Nanobody design against a Sphingomonas DUF6445 family protein

The binder, a nanobody, covered a patch of this target made of a largely nonpolar helix and neighbouring loops that carry several charged side chains. Every structure and binding outcome below came from prediction, and nothing was measured.

Target sequence: MRHRRAMTPAVIVIDDFLADPHAFRAMALGLNYNIEGPYPGRNSAEHVRLDGLERLAGSFVHQPLKAPWPPESHGRFRLALASDDEPGRIHIDPNDWSGILYLSLPEHCRGGTEFYRHRPSGTDRVPRSVEELQAAGYDSYDALKQQVMERDTLDRAQWELTTTVPMRFNRLVLIQPHYWHTSGSGFGSDVHDGRLVYLMFFWRAAR

Starting nanobody: EVQLVESGGGLVQAGGSLRLSCVASGITIEDNVMAWYRQPPGNERDWVATIAGDLTFYADSVKGRFTVSRDNAKNTLYLQMNSLEPEDTATYYCWDQDNKIWGQGTLVTVSS

Numbering runs sequentially along each chain and follows no antibody scheme. The nanobody's CDR loops met the target's helical stretch from Ala23 to Gly30, while its framework residues Trp47, Asp60 and Lys63 met the target loop from Glu46 to Asp51. All mutations were in the binder, and each trial was built on and compared with the working design, the best one up to that point.

Trial 1. N32H changed a CDR1 residue with no lasting target contact, and F57Y changed a CDR2 ring that lay against the target's Phe24, Met27 and Val48. By prediction, the variant should bind less tightly than the working design, and it was dropped. His32 made no lasting contact either. Tyr57 hydrogen-bonded to the Phe24 backbone and reached Ala23 but left Val48. The binder's Tyr37 and Trp47 gained contacts, while its Lys63 lost a hydrogen bond to the backbone of target Arg49. Neither mutation could be blamed separately.

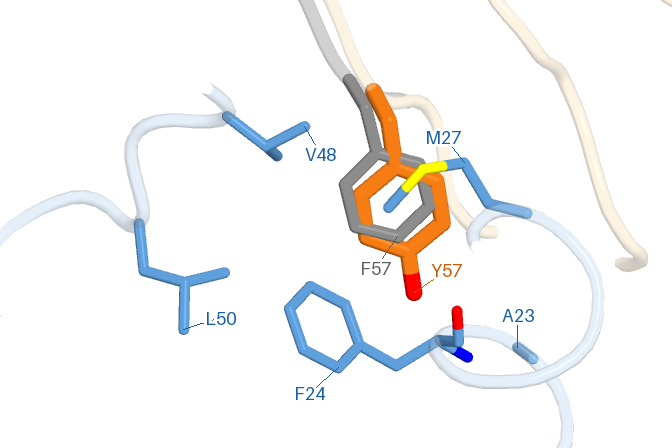
F57Y beside target Phe24, Met27 and Val48, with the old side chain gray, the new one orange and target residues blue. The close-ups each come from a single predicted structure, whose polar contacts are dashed; the text counts only contacts that most of the models share.

Trial 2. W95D replaced a CDR3 tryptophan that had no persistent contact with the target. The change was predicted to impair binding and was not kept. Asp95 also stayed clear of the target. Despite new contacts from the binder's Tyr37 and Trp47, its Phe57 left target Val48 and its Gln97 left Gly30. The tryptophan may have supported the binder's own structure in a way a small, charged residue could not.

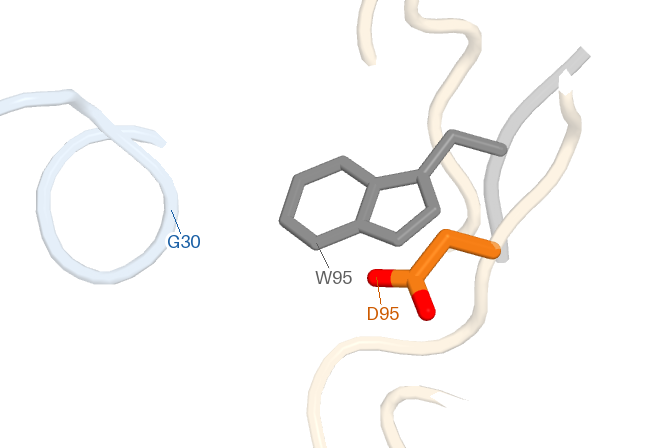
W95D near target Gly30.

Trial 3. F57Y was tried alone, on the ring that touched target Phe24, Met27 and Val48. The mutant was classed as affinity-reducing in the prediction and set aside. Tyr57 kept those contacts and hydrogen-bonded to the Phe24 backbone, and binder Tyr37 bonded to the Gly30 backbone, but Lys63 again lost its bond to target Arg49. Added hydrogen bonds were evidently no guarantee of a gain.

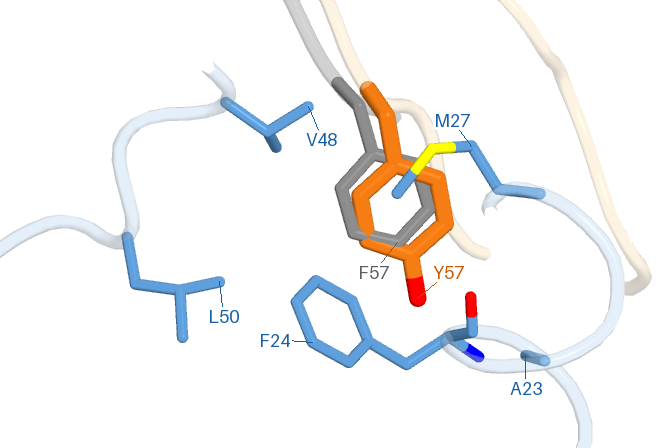
F57Y with target Phe24, Met27 and Val48.

Trial 4. V33I enlarged a CDR1 valine resting on target Ala26, and Q97Y replaced a glutamine that hydrogen-bonded to the Ala26 backbone and touched Gly30. When the pair was modeled, the complex was strongly destabilized, and both were discarded. No reliable binding arrangement emerged. Extra bulk against the helix, or loss of the glutamine's amide, could have been responsible.

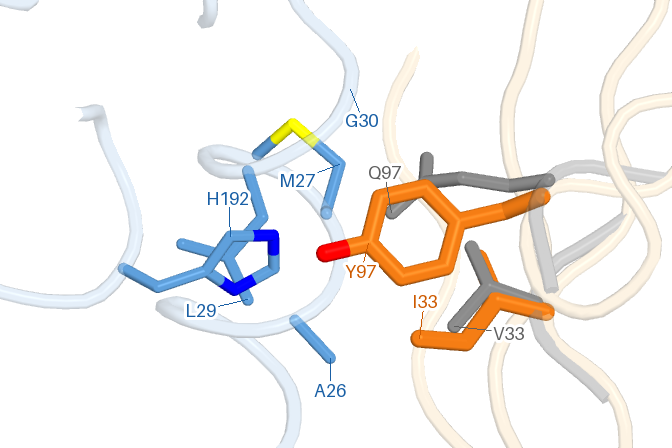
V33I and Q97Y near target Ala26 and Gly30, with the variant overlaid on the earlier design's pose.

Trial 5. T50Y and A52I replaced small CDR2 residues that touched the target's Met27 and Ala23, respectively. In silico, affinity fell far below that of the working design, which was retained. The variant could not be placed on the target with confidence. Both side chains grew considerably and may together have overfilled the space against the helix.

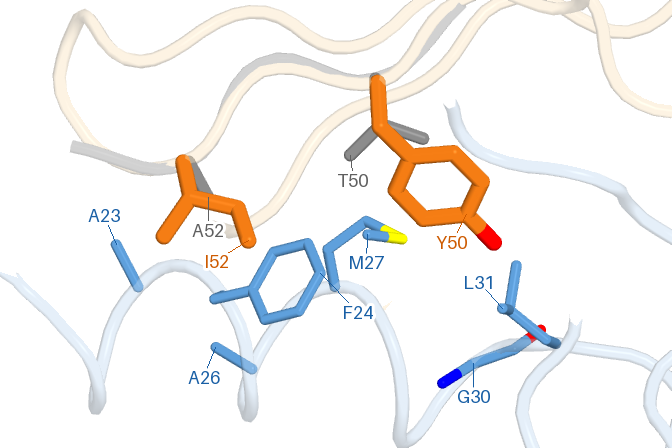
T50Y and A52I near target Ala23 and Met27, with the variant overlaid on the earlier design's pose.

Trial 6. V33R, Y58N and Q97L altered the valine on target Ala26, a CDR2 tyrosine that only grazed His47, and the glutamine at Ala26 and Gly30. The variant was expected to bind far less tightly and was rejected. Its position on the target was uncertain. Arginine put a long, charged chain at a nonpolar contact, and leucine has no side-chain hydrogen-bond donor, but the causes could not be separated.

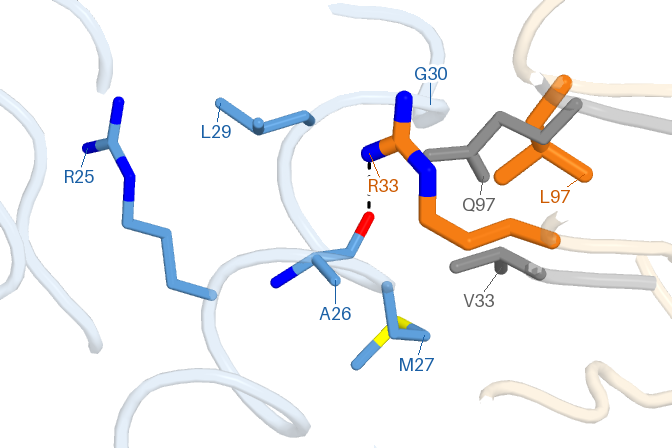
V33R and Q97L near target Ala26 and Gly30.

Trial 7. A52V enlarged the alanine on target Ala23, and F57K replaced the ring on Phe24, Met27 and Val48. Together they severely impaired predicted binding and were not kept. No dependable complex was obtained. A charged lysine seemed a poor match for that nonpolar patch, and the trial said little about valine alone.

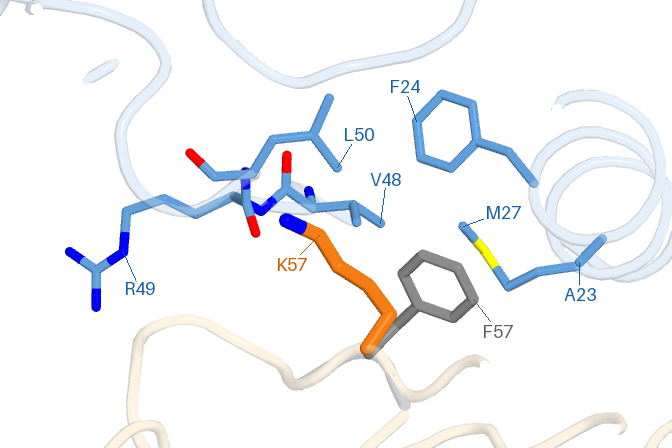
F57K near target Phe24, Met27 and Val48, with the variant overlaid on the earlier design's pose.

Trial 8. L55E replaced a CDR2 leucine lying against target Asp20 and Ala23, and F57Y again changed the ring on Phe24, Met27 and Val48. The computed classification was affinity-enhancing, and this variant became the working design. Glu55 kept the leucine's contacts, while Tyr57 added Ala23 and the hydrogen bond to the Phe24 backbone. Since F57Y alone had done worse, the gain pointed to L55E, at least alongside tyrosine. The contacts did not explain it, because Glu55 placed a negative charge near the negative Asp20.

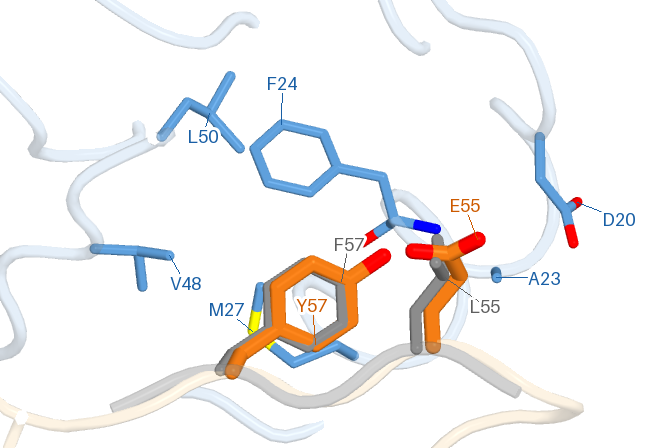
L55E and F57Y with target Asp20, Ala23, Phe24 and Met27.

Trial 9. E30R in CDR1 and D54R in CDR2 reversed the charges of residues with no regular target contact. Y57F removed the hydroxyl from the ring that touched Ala23, Phe24, Met27 and Val48 and bonded to the Phe24 backbone. In the model the complex was stabilized, and all three were carried forward. Neither arginine engaged the target, and Phe57 held Ala23, Phe24 and Met27. Binder Tyr37 gained a hydrogen bond to the Gly30 backbone and Trp47 reached Met27 and Leu31, while Gln97 left Gly30. Restoring phenylalanine fitted trial 3, but the altered charge might also have helped.

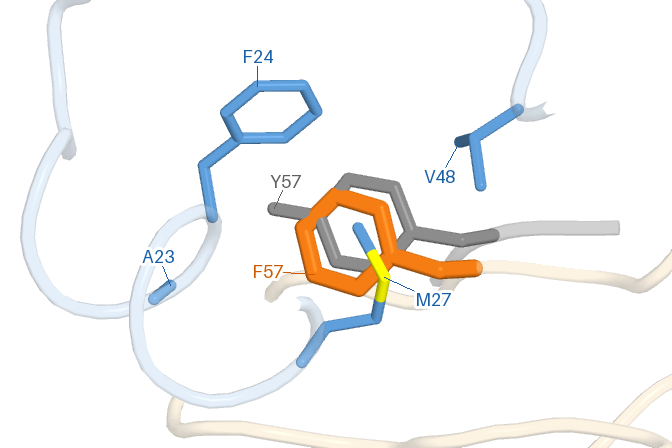
Y57F with target Ala23, Phe24, Met27 and Val48.

Trial 10. A52V was tried alone, on the alanine that touched target Ala23. Computed affinity improved over the working design, and the mutation was adopted. Val52 reached Ala26 and Met27 as well as Ala23. Binder Gln97 regained Gly30, although Val33 left target Ala26 and Asp60 left His47. The added methyl groups probably filled spare room against the nonpolar helix, which suggested that lysine had been the trouble in trial 7.

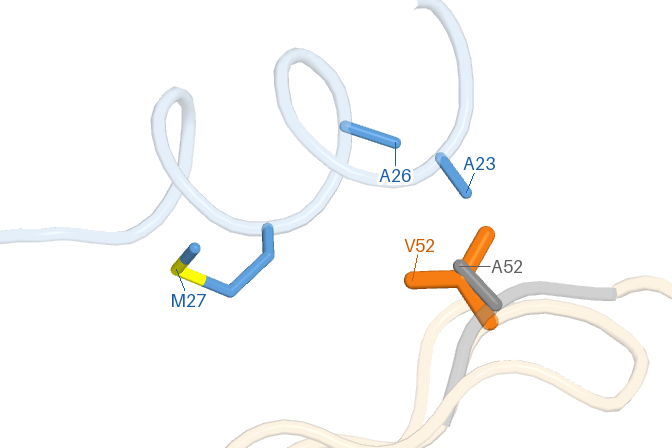
A52V with target Ala23, Ala26 and Met27.

Trial 11. T50Y replaced the threonine on target Met27, and F57W enlarged the ring on Ala23, Phe24 and Met27. According to the model, the variant should bind much less tightly, so it was dropped. It found no convincing placement. Both positions faced Met27, where two larger rings may have crowded each other.

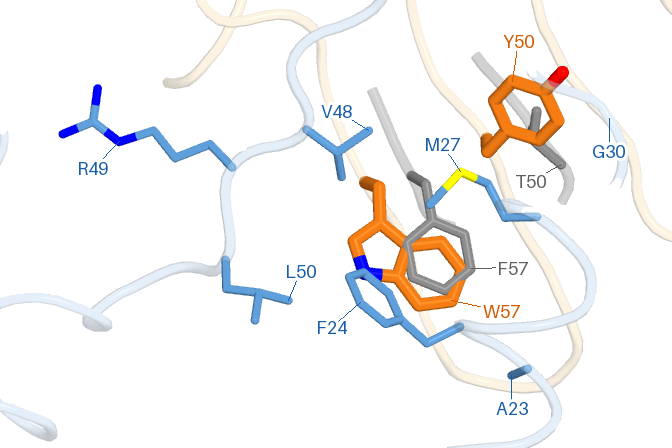
T50Y and F57W near target Ala23, Phe24 and Met27.

Trial 12. V52I lengthened the valine on target Ala23, Ala26 and Met27, F57Y changed the ring on Ala23, Phe24 and Met27, and Q97K replaced the glutamine at Ala26 and Gly30. The combination greatly weakened predicted binding and was discarded. No trustworthy complex resulted. Added bulk or the new charge beside the helix could have contributed.

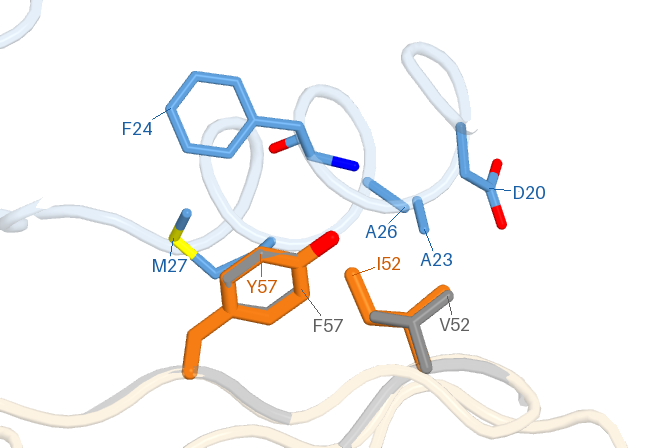
V52I and F57Y near target Ala23, Phe24, Ala26 and Met27, with the variant overlaid on the earlier design's pose.

Trial 13. T50I replaced the threonine on target Met27, and Q97N shortened the glutamine bonded to the Ala26 backbone. The mutant was classed by computation as strongly affinity-reducing and was not kept. Its binding mode was unresolved. Asparagine kept the amide but may have lacked the reach, and isoleucine may have been too large.

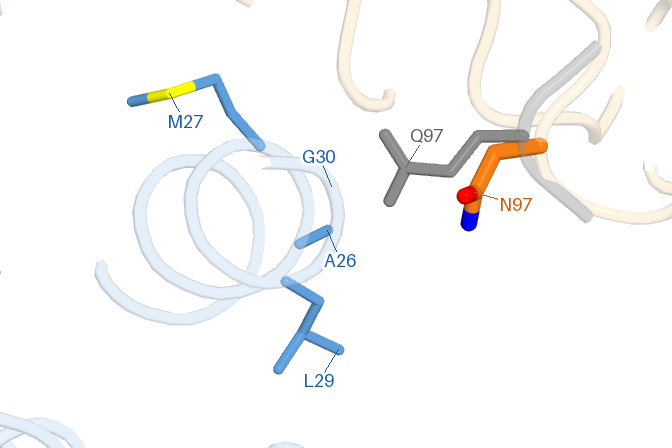
Q97N near target Ala26 and Gly30, with the variant overlaid on the earlier design's pose.

Trial 14. V52A trimmed the valine on target Ala23, Ala26 and Met27, E55D shortened the glutamate by Asp20 and Ala23, and F57I removed the ring on Ala23, Phe24 and Met27. Modeling showed a greatly destabilized complex, and the variant was rejected. It had no reliable placement. V52A undid the gain of trial 10, and all three smaller side chains probably covered the target less well.

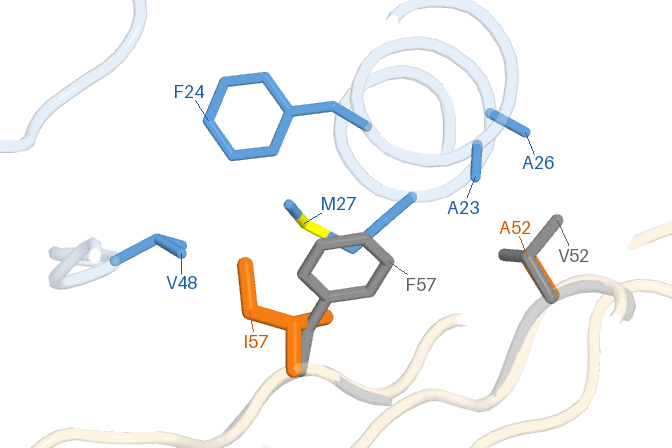
V52A and F57I near target Ala23, Phe24, Ala26 and Met27, with the variant overlaid on the earlier design's pose.

Trial 15. E55R reversed the charge beside target Asp20 and Ala23, and F57W enlarged the ring on Ala23, Phe24 and Met27. In silico, affinity declined sharply, and the working design stayed. Arg55 formed a salt bridge with Asp20 and Trp57 extended to Val48, but the binder shifted on the target. These attractive local contacts may have cost it the overall fit.

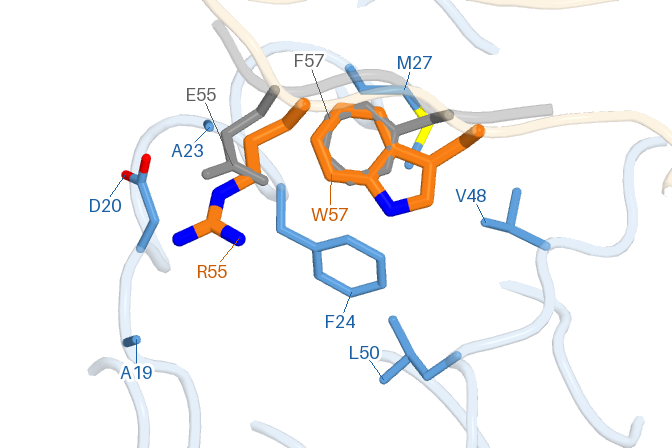
E55R and F57W with target Asp20, Ala23, Phe24, Met27 and Val48.

Trial 16. F57L replaced the ring on target Ala23, Phe24 and Met27, and Q97W replaced the glutamine at Ala26 and Gly30. The variant was expected to bind far more weakly and was set aside. The prediction settled on no clear arrangement. Leucine offered less surface than the ring, and tryptophan may have been too bulky for the end of the helix.

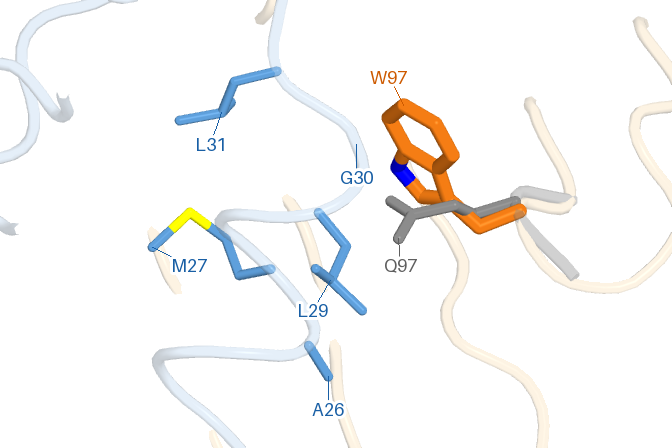
Q97W near target Ala26 and Gly30, with the variant overlaid on the earlier design's pose.

Trial 17. V52W, E55D and F57Y changed the CDR2 residues that together covered target Asp20, Ala23, Phe24, Ala26 and Met27. They badly impaired modeled binding and were dropped. The binder took a different position, with Trp52 on the target's Gly52, Tyr57 against Ile14, Phe17, Leu56 and Phe60, and Asp55 out of contact. Tryptophan was plausibly too large for the space valine had filled, though it was not tested alone.

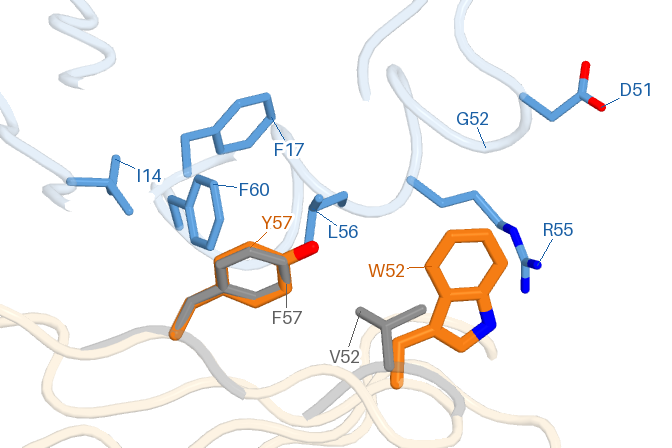
V52W and F57Y near target Ile14, Phe17, Gly52, Leu56 and Phe60, with the old binder overlaid on the new pose.

Trial 18. T50S removed a methyl group from the threonine on target Met27, and E55L restored leucine beside Asp20 and Ala23. The predicted classification was strongly affinity-reducing, and neither was kept. No credible complex formed. Serine may have weakened the Met27 contact, and E55L reversed the likely gain of trial 8.

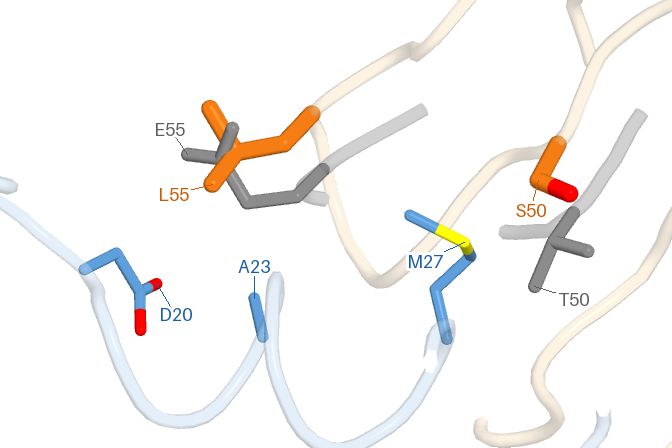
T50S and E55L near target Asp20, Ala23 and Met27.

The best design overall came from trial 10 and differed from the start by E30R, A52V, D54R and L55E. Its interface was modeled with confidence, and its predicted binding was far better than that of the starting nanobody.

Final nanobody: EVQLVESGGGLVQAGGSLRLSCVASGITIRDNVMAWYRQPPGNERDWVATIVGRETFYADSVKGRFTVSRDNAKNTLYLQMNSLEPEDTATYYCWDQDNKIWGQGTLVTVSS

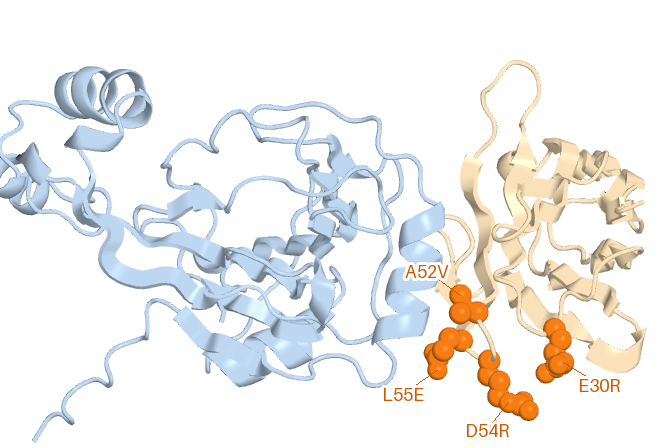
The whole final complex, with the target pale blue, the binder pale orange and side chains that differ from the start as orange spheres.

The predictions favored close, mostly nonpolar cover of the target's Ala23, Phe24, Ala26 and Met27, supplied by valine at binder position 52, phenylalanine at 57, threonine at 50 and the framework's Trp47. Around this core, Gln97 and Tyr37 hydrogen-bonded to the backbones of target Ala26 and Gly30, Asp60 lay against Arg49, and Lys63 bonded to the Arg49 backbone and formed a salt bridge with Asp51. Glutamate was favored at binder position 55 despite the nearby target Asp20, and the arginines at 30 and 54 came along without proven individual value.

The predictions argued against losing the binder's Trp95, putting large rings at 50 or 52, using charged, aliphatic or bulkier replacements for Phe57, and replacing Gln97. Apart from the Trp95 result, these warnings came from combined mutations, so they marked risks more than firm rules.